Side-chain swaps in a minibinder for a fungal thioesterase domain

The target is a thioesterase domain-containing protein from Eurotiales.

Target sequence: MAGDNDTPTARKVHDDFEENMREVVKHFVDTEGEHERWDIDQVESKLRLESASRGPPARATFRLYITPKMANFHNSIHGGCTATVIDILSSMLVIGASQPGMFQVGGVSRNLNVTYLRPMRVGSEVRVICELVQMGKRLALVKTEIRSVDNDELCALGDHQKANTDSKPFGKI

Starting binder: HEEARVPESDVRILLRAIDNGQYKRAIFFIRQLARQNPDRAPKVARILLRIVDSSGDPGVEEFIRVAREYVRS

Folding the sequences together gives this model.
């Protein structure tokens, strides 16, 4: 008999990629302050995955609040912190889309470009939208938008090119 | 044909994390491997279970417990 519990419920039916991305975010939140000394206040900002899709192109959307730790003297996110948000979150997408031998450790940055368009004030929530434009054995390119949740205004753009280091994992060769 | 005398990158990544005391990271990596390549994860888990010293370190013991979930008898 077709049409029973297999069809009508969408509960527990997630794209495996979205579940994988949720585990990636959980890992970074759970390990805040352990071995990573440069971070984006993942716990206090309530960093979480909003959605993800495998694509192509793979996409992930994250949510976080701007915390006082992230702020400059004008009570808005520091430009360096914006760059760190883009760096770390785009890297989570690369890790989530990785394969054995291809970016399992997230690689290293070759280029990080950030365009600052509008301030993001402390206490506001932002949506960070990452798109994996290209990923091969050697290079990955992620484009990022940061938008205010309140009014969907574009606050920053990111362009992050990473080089794969799986053949030479971190530490000495 | 057989080429690898050096452990594959996924084994090296996991061993490096364990050697650095990054057991949560090692657990994350093996779970990621299982999602990405279900056939590969049991093979890597078997290799690591033969190599990793069960010294009574709670972090190592937790990694061993997780790795055993992927091994098939």
């Amino acid at each position: 008999m077709a049409g029973d519990n297999d069809t009508p419920t969408a509960r527990k039916v997630h794209d495996d990629f979205e579940e994988n991305m949720r585990e990636v975010v959980k890992h970074f939140v759970d390990t805040e302050g352990e071995h990573e000394r440069w971070d984006i206040d993942q716990v206090e900002s309530k960093l979480r995955l909003e959605s993800a899709s495998r694509g192509p192109p793979a996409r992930a959307t994250f949510r976080l609040y701007i915390t006082p730790k992230m702020a400059n003297f004008h009570n808005s996110i520091h430009g360096g912190c914006t760059a760190t948000v883009i760096d770390i979150l785009s890297s989570m997408l690369v890790i989530g889309a990785s394969q054995p031998g291809m970016f399992q450790v997230g690689g290293v940055s070759r280029n990080l470009n950030v365009t600052y368009l509008r301030p993001m004030r402390v206490g506001s929530e932002v949506r960070v939208i990452c798109e994996l434009v290209q990923m091969g054995k050697r290079l990955a390119l992620v484009k990022t938008e940061i938008r205010s949740v309140d009014n969907d205004e574009l606050c920053a753009l990111g362009d992050h090119q990473k080089a794969n280091t799986d053949s030479k994992p971190f530490g000495k060769i | 044909h057989e080429e690898a005398r050096v452990p594959e990158s996924d084994v090296r990544i996991l061993l490096r994390a364990i050697d650095n005391g990054q057991y949560k990271r090692a657990i994350f990596f093996i779970r990621q491997l299982a999602r990405q390549n279900p056939d590969r994860a049991p093979k890597v888990a078997r290799i690591l279970l033969r190599i990793v010293d069960s010294s009574g370190d709670p972090g190592v013991e937790e990694f061993i417990r997780v790795a055993r979930e992927y091994v098939r008898s």

Every structure and binding effect described here is a computational prediction, and none has been measured.

Round 1. Is Q22->R/F29->S/N37->S deleterious to binding of the target?

Prediction: Yes, deleterious. The model can no longer place the binder reliably. Binder Q22, in a loop, had rested against target H35, F29 on helix 2 had covered target V105, and N37 had only grazed target P100. Serine at 29 may leave too little nonpolar surface, but the swaps cannot be judged separately.

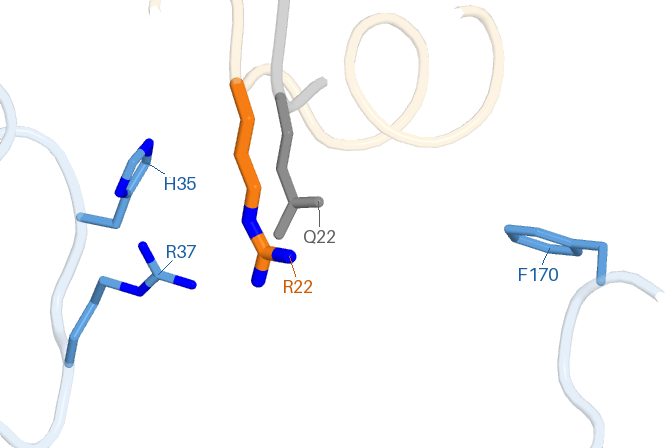
Q22->R near target H35, R37 and F170, with the old side chain in gray, the new one in orange and target residues in blue. The close-ups each come from a single predicted structure, whose polar contacts are dashed; the description keeps to bonds found in a majority of the models.

Round 2. Relative to the best design so far, still the starting binder, would R16->E/A34->G be expected to raise or lower binding?

Prediction: Raise it, most likely. The contacts do little to explain this. R16 on helix 1 had leaned on target F170 and hydrogen-bonded to its backbone, whereas E16 finds no lasting partner. Neither does position 34, before or after. Binder R35 does gain a hydrogen bond to target N20. Both swaps are carried forward.

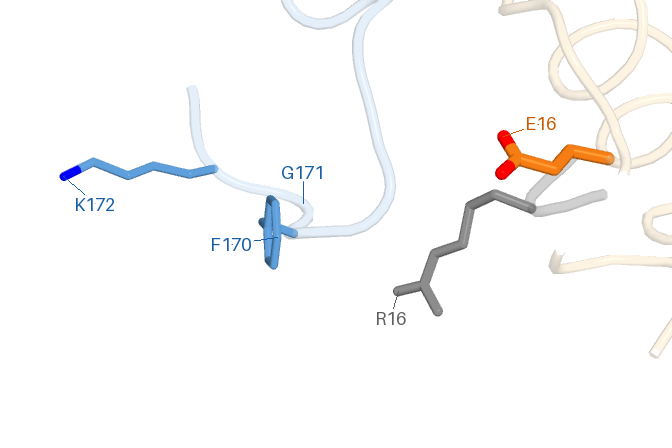
R16->E beside target F170, G171 and K172.

Round 3. Is binding impaired by D10->G/I13->V/F28->K/E69->N?

Prediction: Yes, severely, and no dependable complex emerges. F28 on helix 2 had nestled among target V24, H27 and I95, and a charged lysine is a plausible misfit in that largely nonpolar patch. I13 also shrinks where it met target V105 and D166, while glycine at 10 may loosen helix 1. E69 was outside the interface.

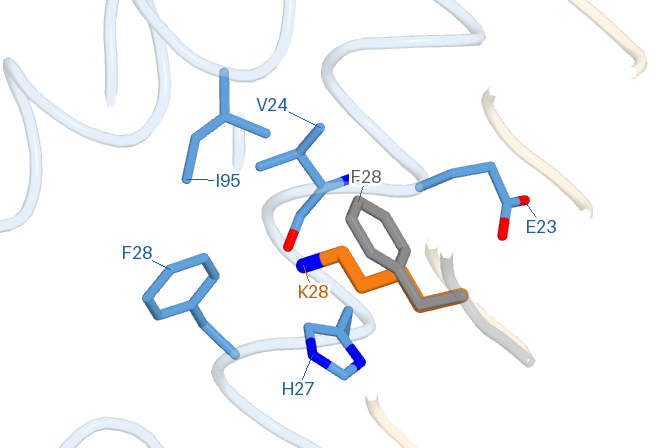
F28->K overlaid on the earlier design's pose, with target E23, V24, H27, F28 and I95.

Round 4. If the binder carried S9->E/Q22->R, would its binding get stronger?

Prediction: No, it would weaken instead. S9 on helix 1 had hydrogen-bonded to the backbone of target G101 and sat against target D166. E9 gives up both and lies against target S167. R22, meanwhile, brings a positive charge close to target R37. Either swap could be responsible, since each puts a charge near a like one.

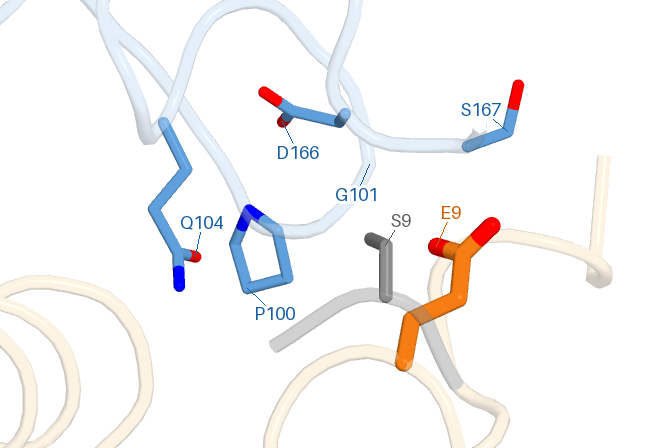
S9->E among target P100, G101, Q104, D166 and S167.

Round 5. Is S9->N/R25->L/F29->D deleterious to binding?

Prediction: Yes, strongly so. The binder's position becomes uncertain, so only the old contacts offer clues. S9 had its hydrogen bond to target G101, and R25 on helix 2 merely brushed target H27, H35 and V105. The likeliest problem is aspartate at 29, which offers a charge to the nonpolar V105 that phenylalanine had covered.

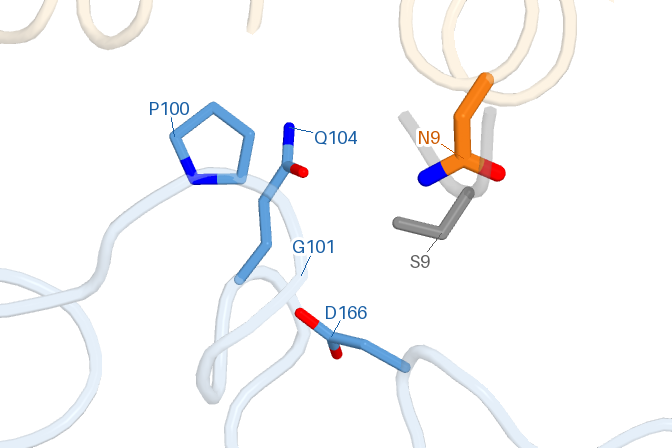
S9->N near target P100, G101, Q104 and D166.

Round 6. Would R12->K/I13->N/R25->K/F29->Y be expected to raise or lower binding?

Prediction: Lower it, and by a lot. The binder shifts on the target. N13 and Y29 still reach target V105, but both are more polar than their predecessors, which may suit that surface poorly. K12 loses a faint touch on target K168, and K25 settles against target H27. Binder Q32 also loses its hydrogen bond to the backbone of target I95, and new bonds elsewhere apparently do not compensate.

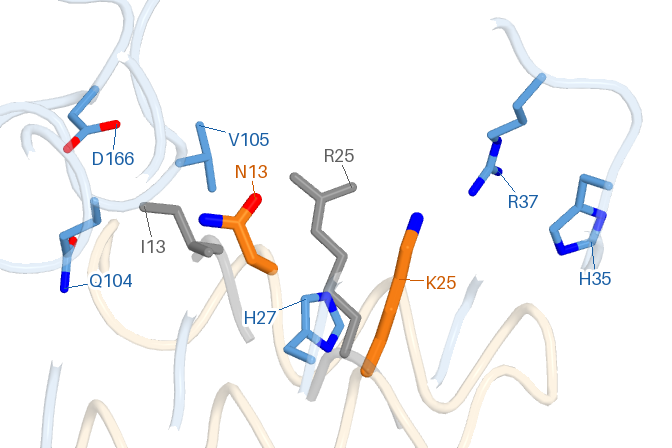
I13->N and R25->K with target H27, H35, R37, Q104, V105 and D166.

Round 7. Is binding impaired by I13->H/K24->E/Q36->K/E69->K?

Prediction: No, it's preserved. H13 keeps contact with target V105, reaches target Q104 and hydrogen-bonds to target D166. On helix 2, K36 still hydrogen-bonds to the backbone of target S98, as glutamine did. E24 forfeits the salt bridge to target E34, while binder R35 gains one to target E23. Position 69 stays out of contact. Gains and losses may cancel, and the swaps are not kept.

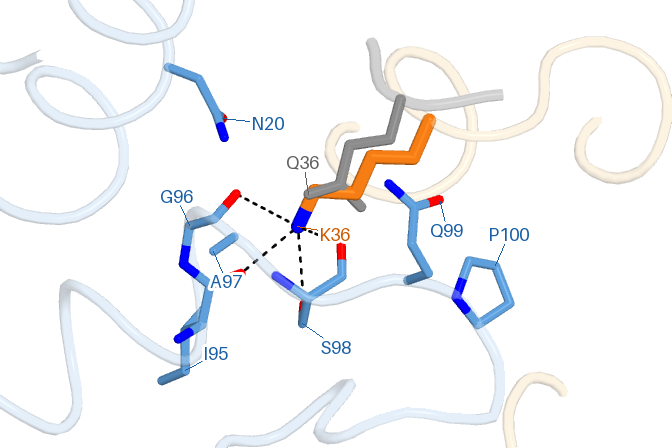
Q36->K beside target N20 and the stretch from I95 to P100.

Round 8. If the binder carried E16->G/R40->L, would its binding get stronger?

Prediction: No, binding would stay about the same. Position 16 has no lasting contact with either side chain. L40 on helix 3 reaches target P100, a natural nonpolar partner that arginine had not engaged, but binder I13 slips away from target D166. The best design so far is unchanged.

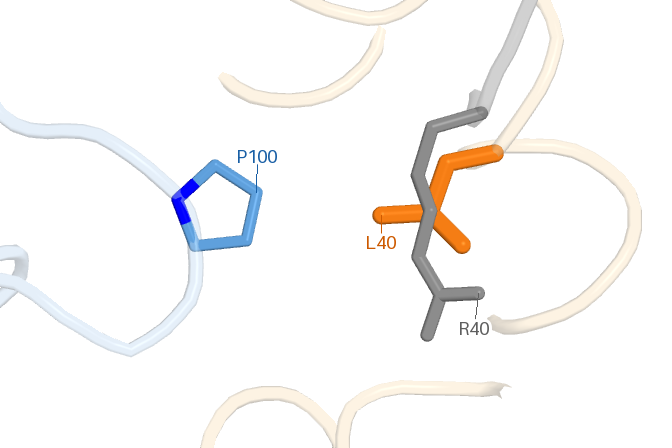
R40->L next to target P100.

Round 9. Is S9->G/R12->K/Q36->A deleterious to binding?

Prediction: Yes, deleterious. G9 loses the hydrogen bond to target G101, and A36 cannot make those that glutamine formed with the backbone of target G96 and S98. K12 only skims target F170. The binder shifts, bringing its N37 and R40 against target P100. The missing hydrogen bonds may have helped hold it in place.

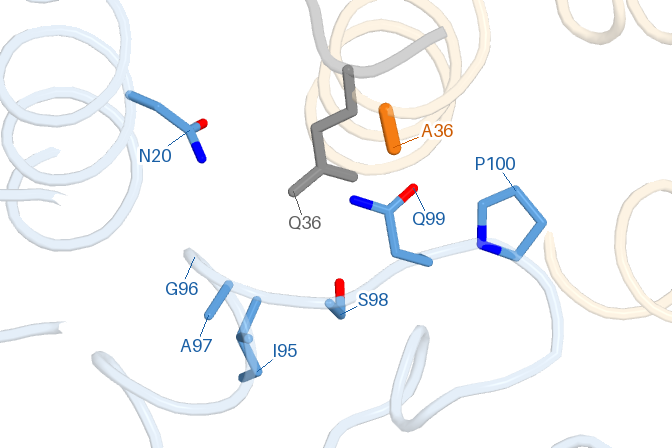
Q36->A with target N20 and residues I95 through P100.

Round 10. Would F29->H/L33->F/G34->Y be expected to raise or lower binding?

Prediction: Lower it sharply, leaving no reliable binding arrangement. All three sit on helix 2. Histidine is more polar than the phenylalanine that lay on target V105. L33 had only lightly touched target P100 and Q104, and G34 had no partner, so aromatic rings there might crowd the interface or the binder's own fold.

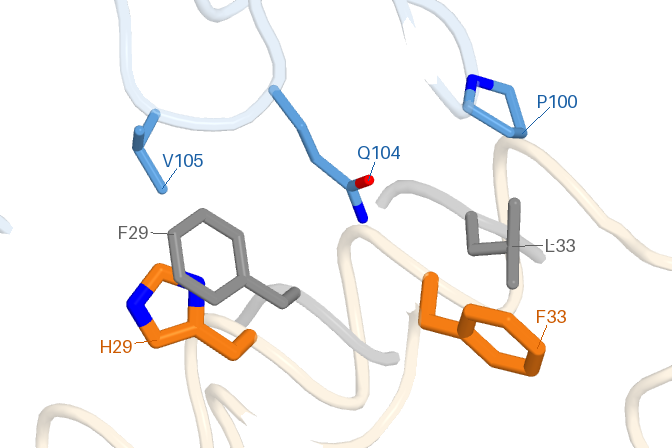
F29->H and L33->F facing target P100, Q104 and V105.

Round 11. Is binding impaired by I13->L/F28->A/L33->Y/Y70->F?

Prediction: Yes, badly, and again the model cannot settle on a complex. Alanine at 28 removes the ring that filled the space among target V24, H27 and I95, making it the leading suspect. However, L13 changes the shape presented to target V105, and Y33 adds bulk near target P100. Y70 was not part of the interface.

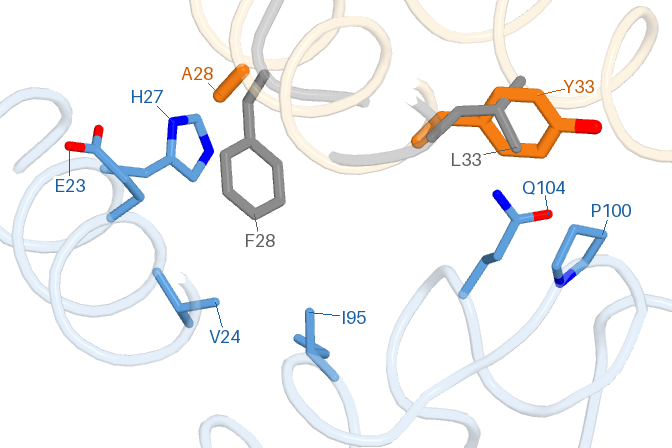
F28->A and L33->Y superimposed on the earlier design's pose, with target E23, V24, H27, I95, P100 and Q104.

Round 12. If the binder carried A17->F/R25->D/P38->L, would its binding get stronger?

Prediction: Yes, it would get stronger. F17 extends from helix 1 to target V105 and F170, which alanine did not reach. D25 replaces arginine's glancing contacts with a hydrogen bond to target H27 and a salt bridge to target R37. Binder R12, I13 and E16 also gain contacts along target K168 to F170, while the loop residue L38 makes none. Added nonpolar contact and better matched charge probably both help. All three swaps are carried forward.

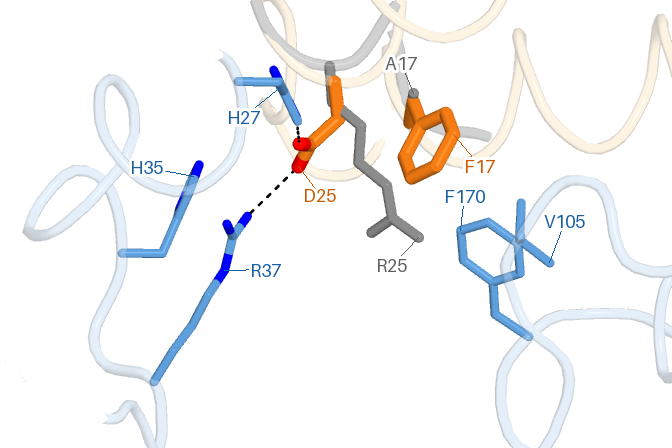
R25->D and A17->F with target H27, H35, R37, V105 and F170.

Round 13. Is S9->P/E16->M/D25->E/Q36->H deleterious to binding?

Prediction: Yes, markedly. E25 keeps the salt bridge to target R37 but loses the hydrogen bond to target H27. M16 loses E16's hydrogen bond to the backbone of target F170. H36 holds the backbone of target S98 but gives up the bonds to the S98 and Q104 side chains. P9 may distort helix 1, and nearby R12 lets go of target D166 and K168. The cost could be spread across all these losses.

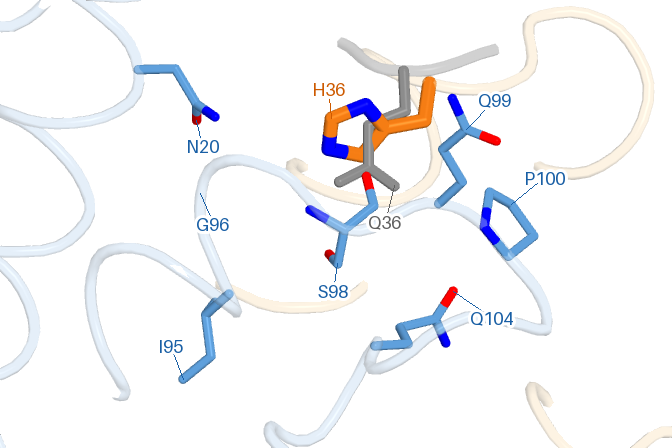
Q36->H among target N20, I95, G96, S98, Q99, P100 and Q104.

Round 14. Would V6->L/F29->V/R40->L/L48->V be expected to raise or lower binding?

Prediction: Raise it, most likely. L6 on helix 1 newly reaches target P100, L40 takes over arginine's contact with the same proline, and V48 stays out of the interface. V29 only brushes target Q104 and V105, but binder D10, I13 and Q32 all gain contacts with Q104. A smaller side chain that is still nonpolar may make room for them. R40->L brought no predicted gain alongside E16->G in round 8, so its contribution is unclear. All four swaps are kept.

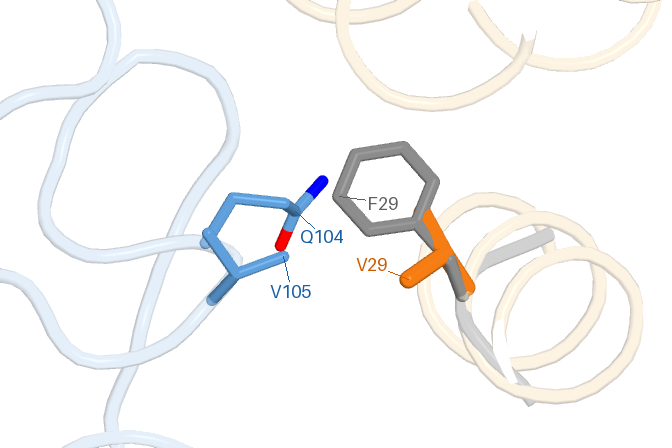
F29->V beside target Q104 and V105.

Round 15. Is binding impaired by S9->E/V11->A/G21->R?

Prediction: Yes, impaired. The backbone of loop residue R21 gains a hydrogen bond to target H35, and position 11 remains out of contact. But E9 sits near the acidic target D166, binder D10 loses its bond to target Q104, and R12 detaches from target K168. S9->E was also part of round 4's predicted decline, which casts suspicion on it without isolating it.

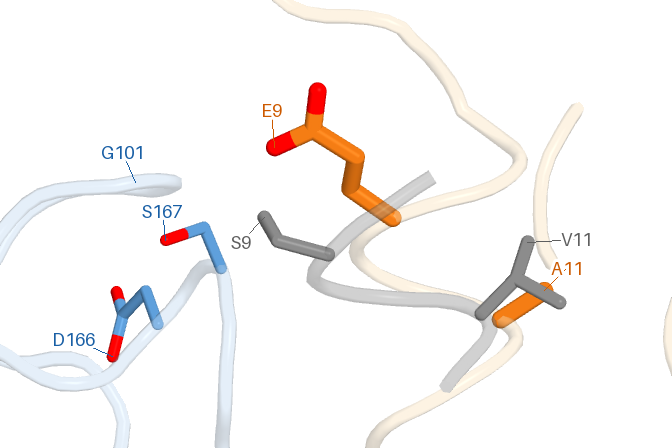
S9->E and V11->A with target G101, D166 and S167.

Round 16. If the binder carried D10->K/L38->V, would its binding get stronger?

Prediction: No, it would weaken considerably. K10 looks well placed, keeping the hydrogen bond to target Q104 and adding a salt bridge to target D166, and position 38 has no target partner either way. Binder I13 and Q32 do lose contacts with Q104, so lysine may disturb that cluster, but the contacts do not account for so large a drop.

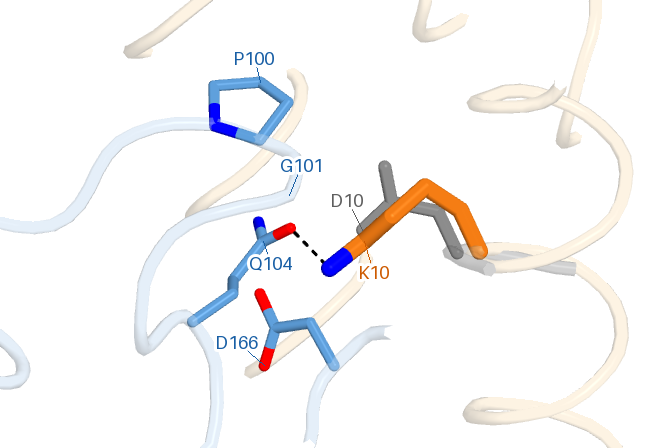
D10->K near target P100, G101, Q104 and D166.

The best design overall comes from round 14 and combines the swaps of rounds 2, 12 and 14. It is predicted to bind far better than the starting binder, with a confidently modelled interface.

Final binder: HEEARLPESDVRILLEFIDNGQYKDAIFVIRQLGRQNLDLAPKVARIVLRIVDSSGDPGVEEFIRVAREYVRS

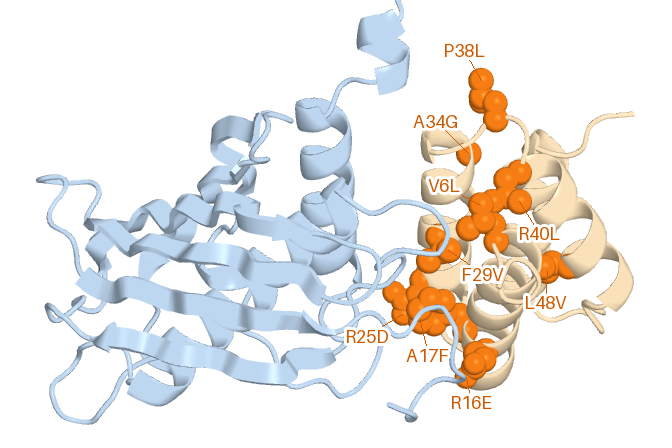
The final complex, with the target in pale blue, the binder in pale orange and side chains that differ from the start as orange spheres.

So what does this target want? With the caveat that every swap was tested in company, the predictions favor nonpolar side chains at three sites. Binder F28 fills the patch formed by target V24, H27 and I95. Binder I13 and F17 cover target V105 and F170, with a small nonpolar residue at 29 alongside. Binder L6, L33 and L40 gather around target P100.

Around these, the predictions favor well-placed polar groups. Aspartate at binder position 25 pairs with target H27 and R37. Binder D10, Q32 and Q36 hydrogen-bond to target Q104, and Q36 also holds target S98. Binder R12 and E16 bond to the target backbone between D166 and F170, and R35 to target N20. The salt bridge from binder K24 to target E34 appears more dispensable.

The predictions argue against shrinking or charging F28, putting polar residues at 29 or aromatic rings at 33, and replacing S9 or D10. They also disfavor arginine at 22, close to target R37. Even a new salt bridge seems a poor trade when it comes at the expense of the contacts around target Q104.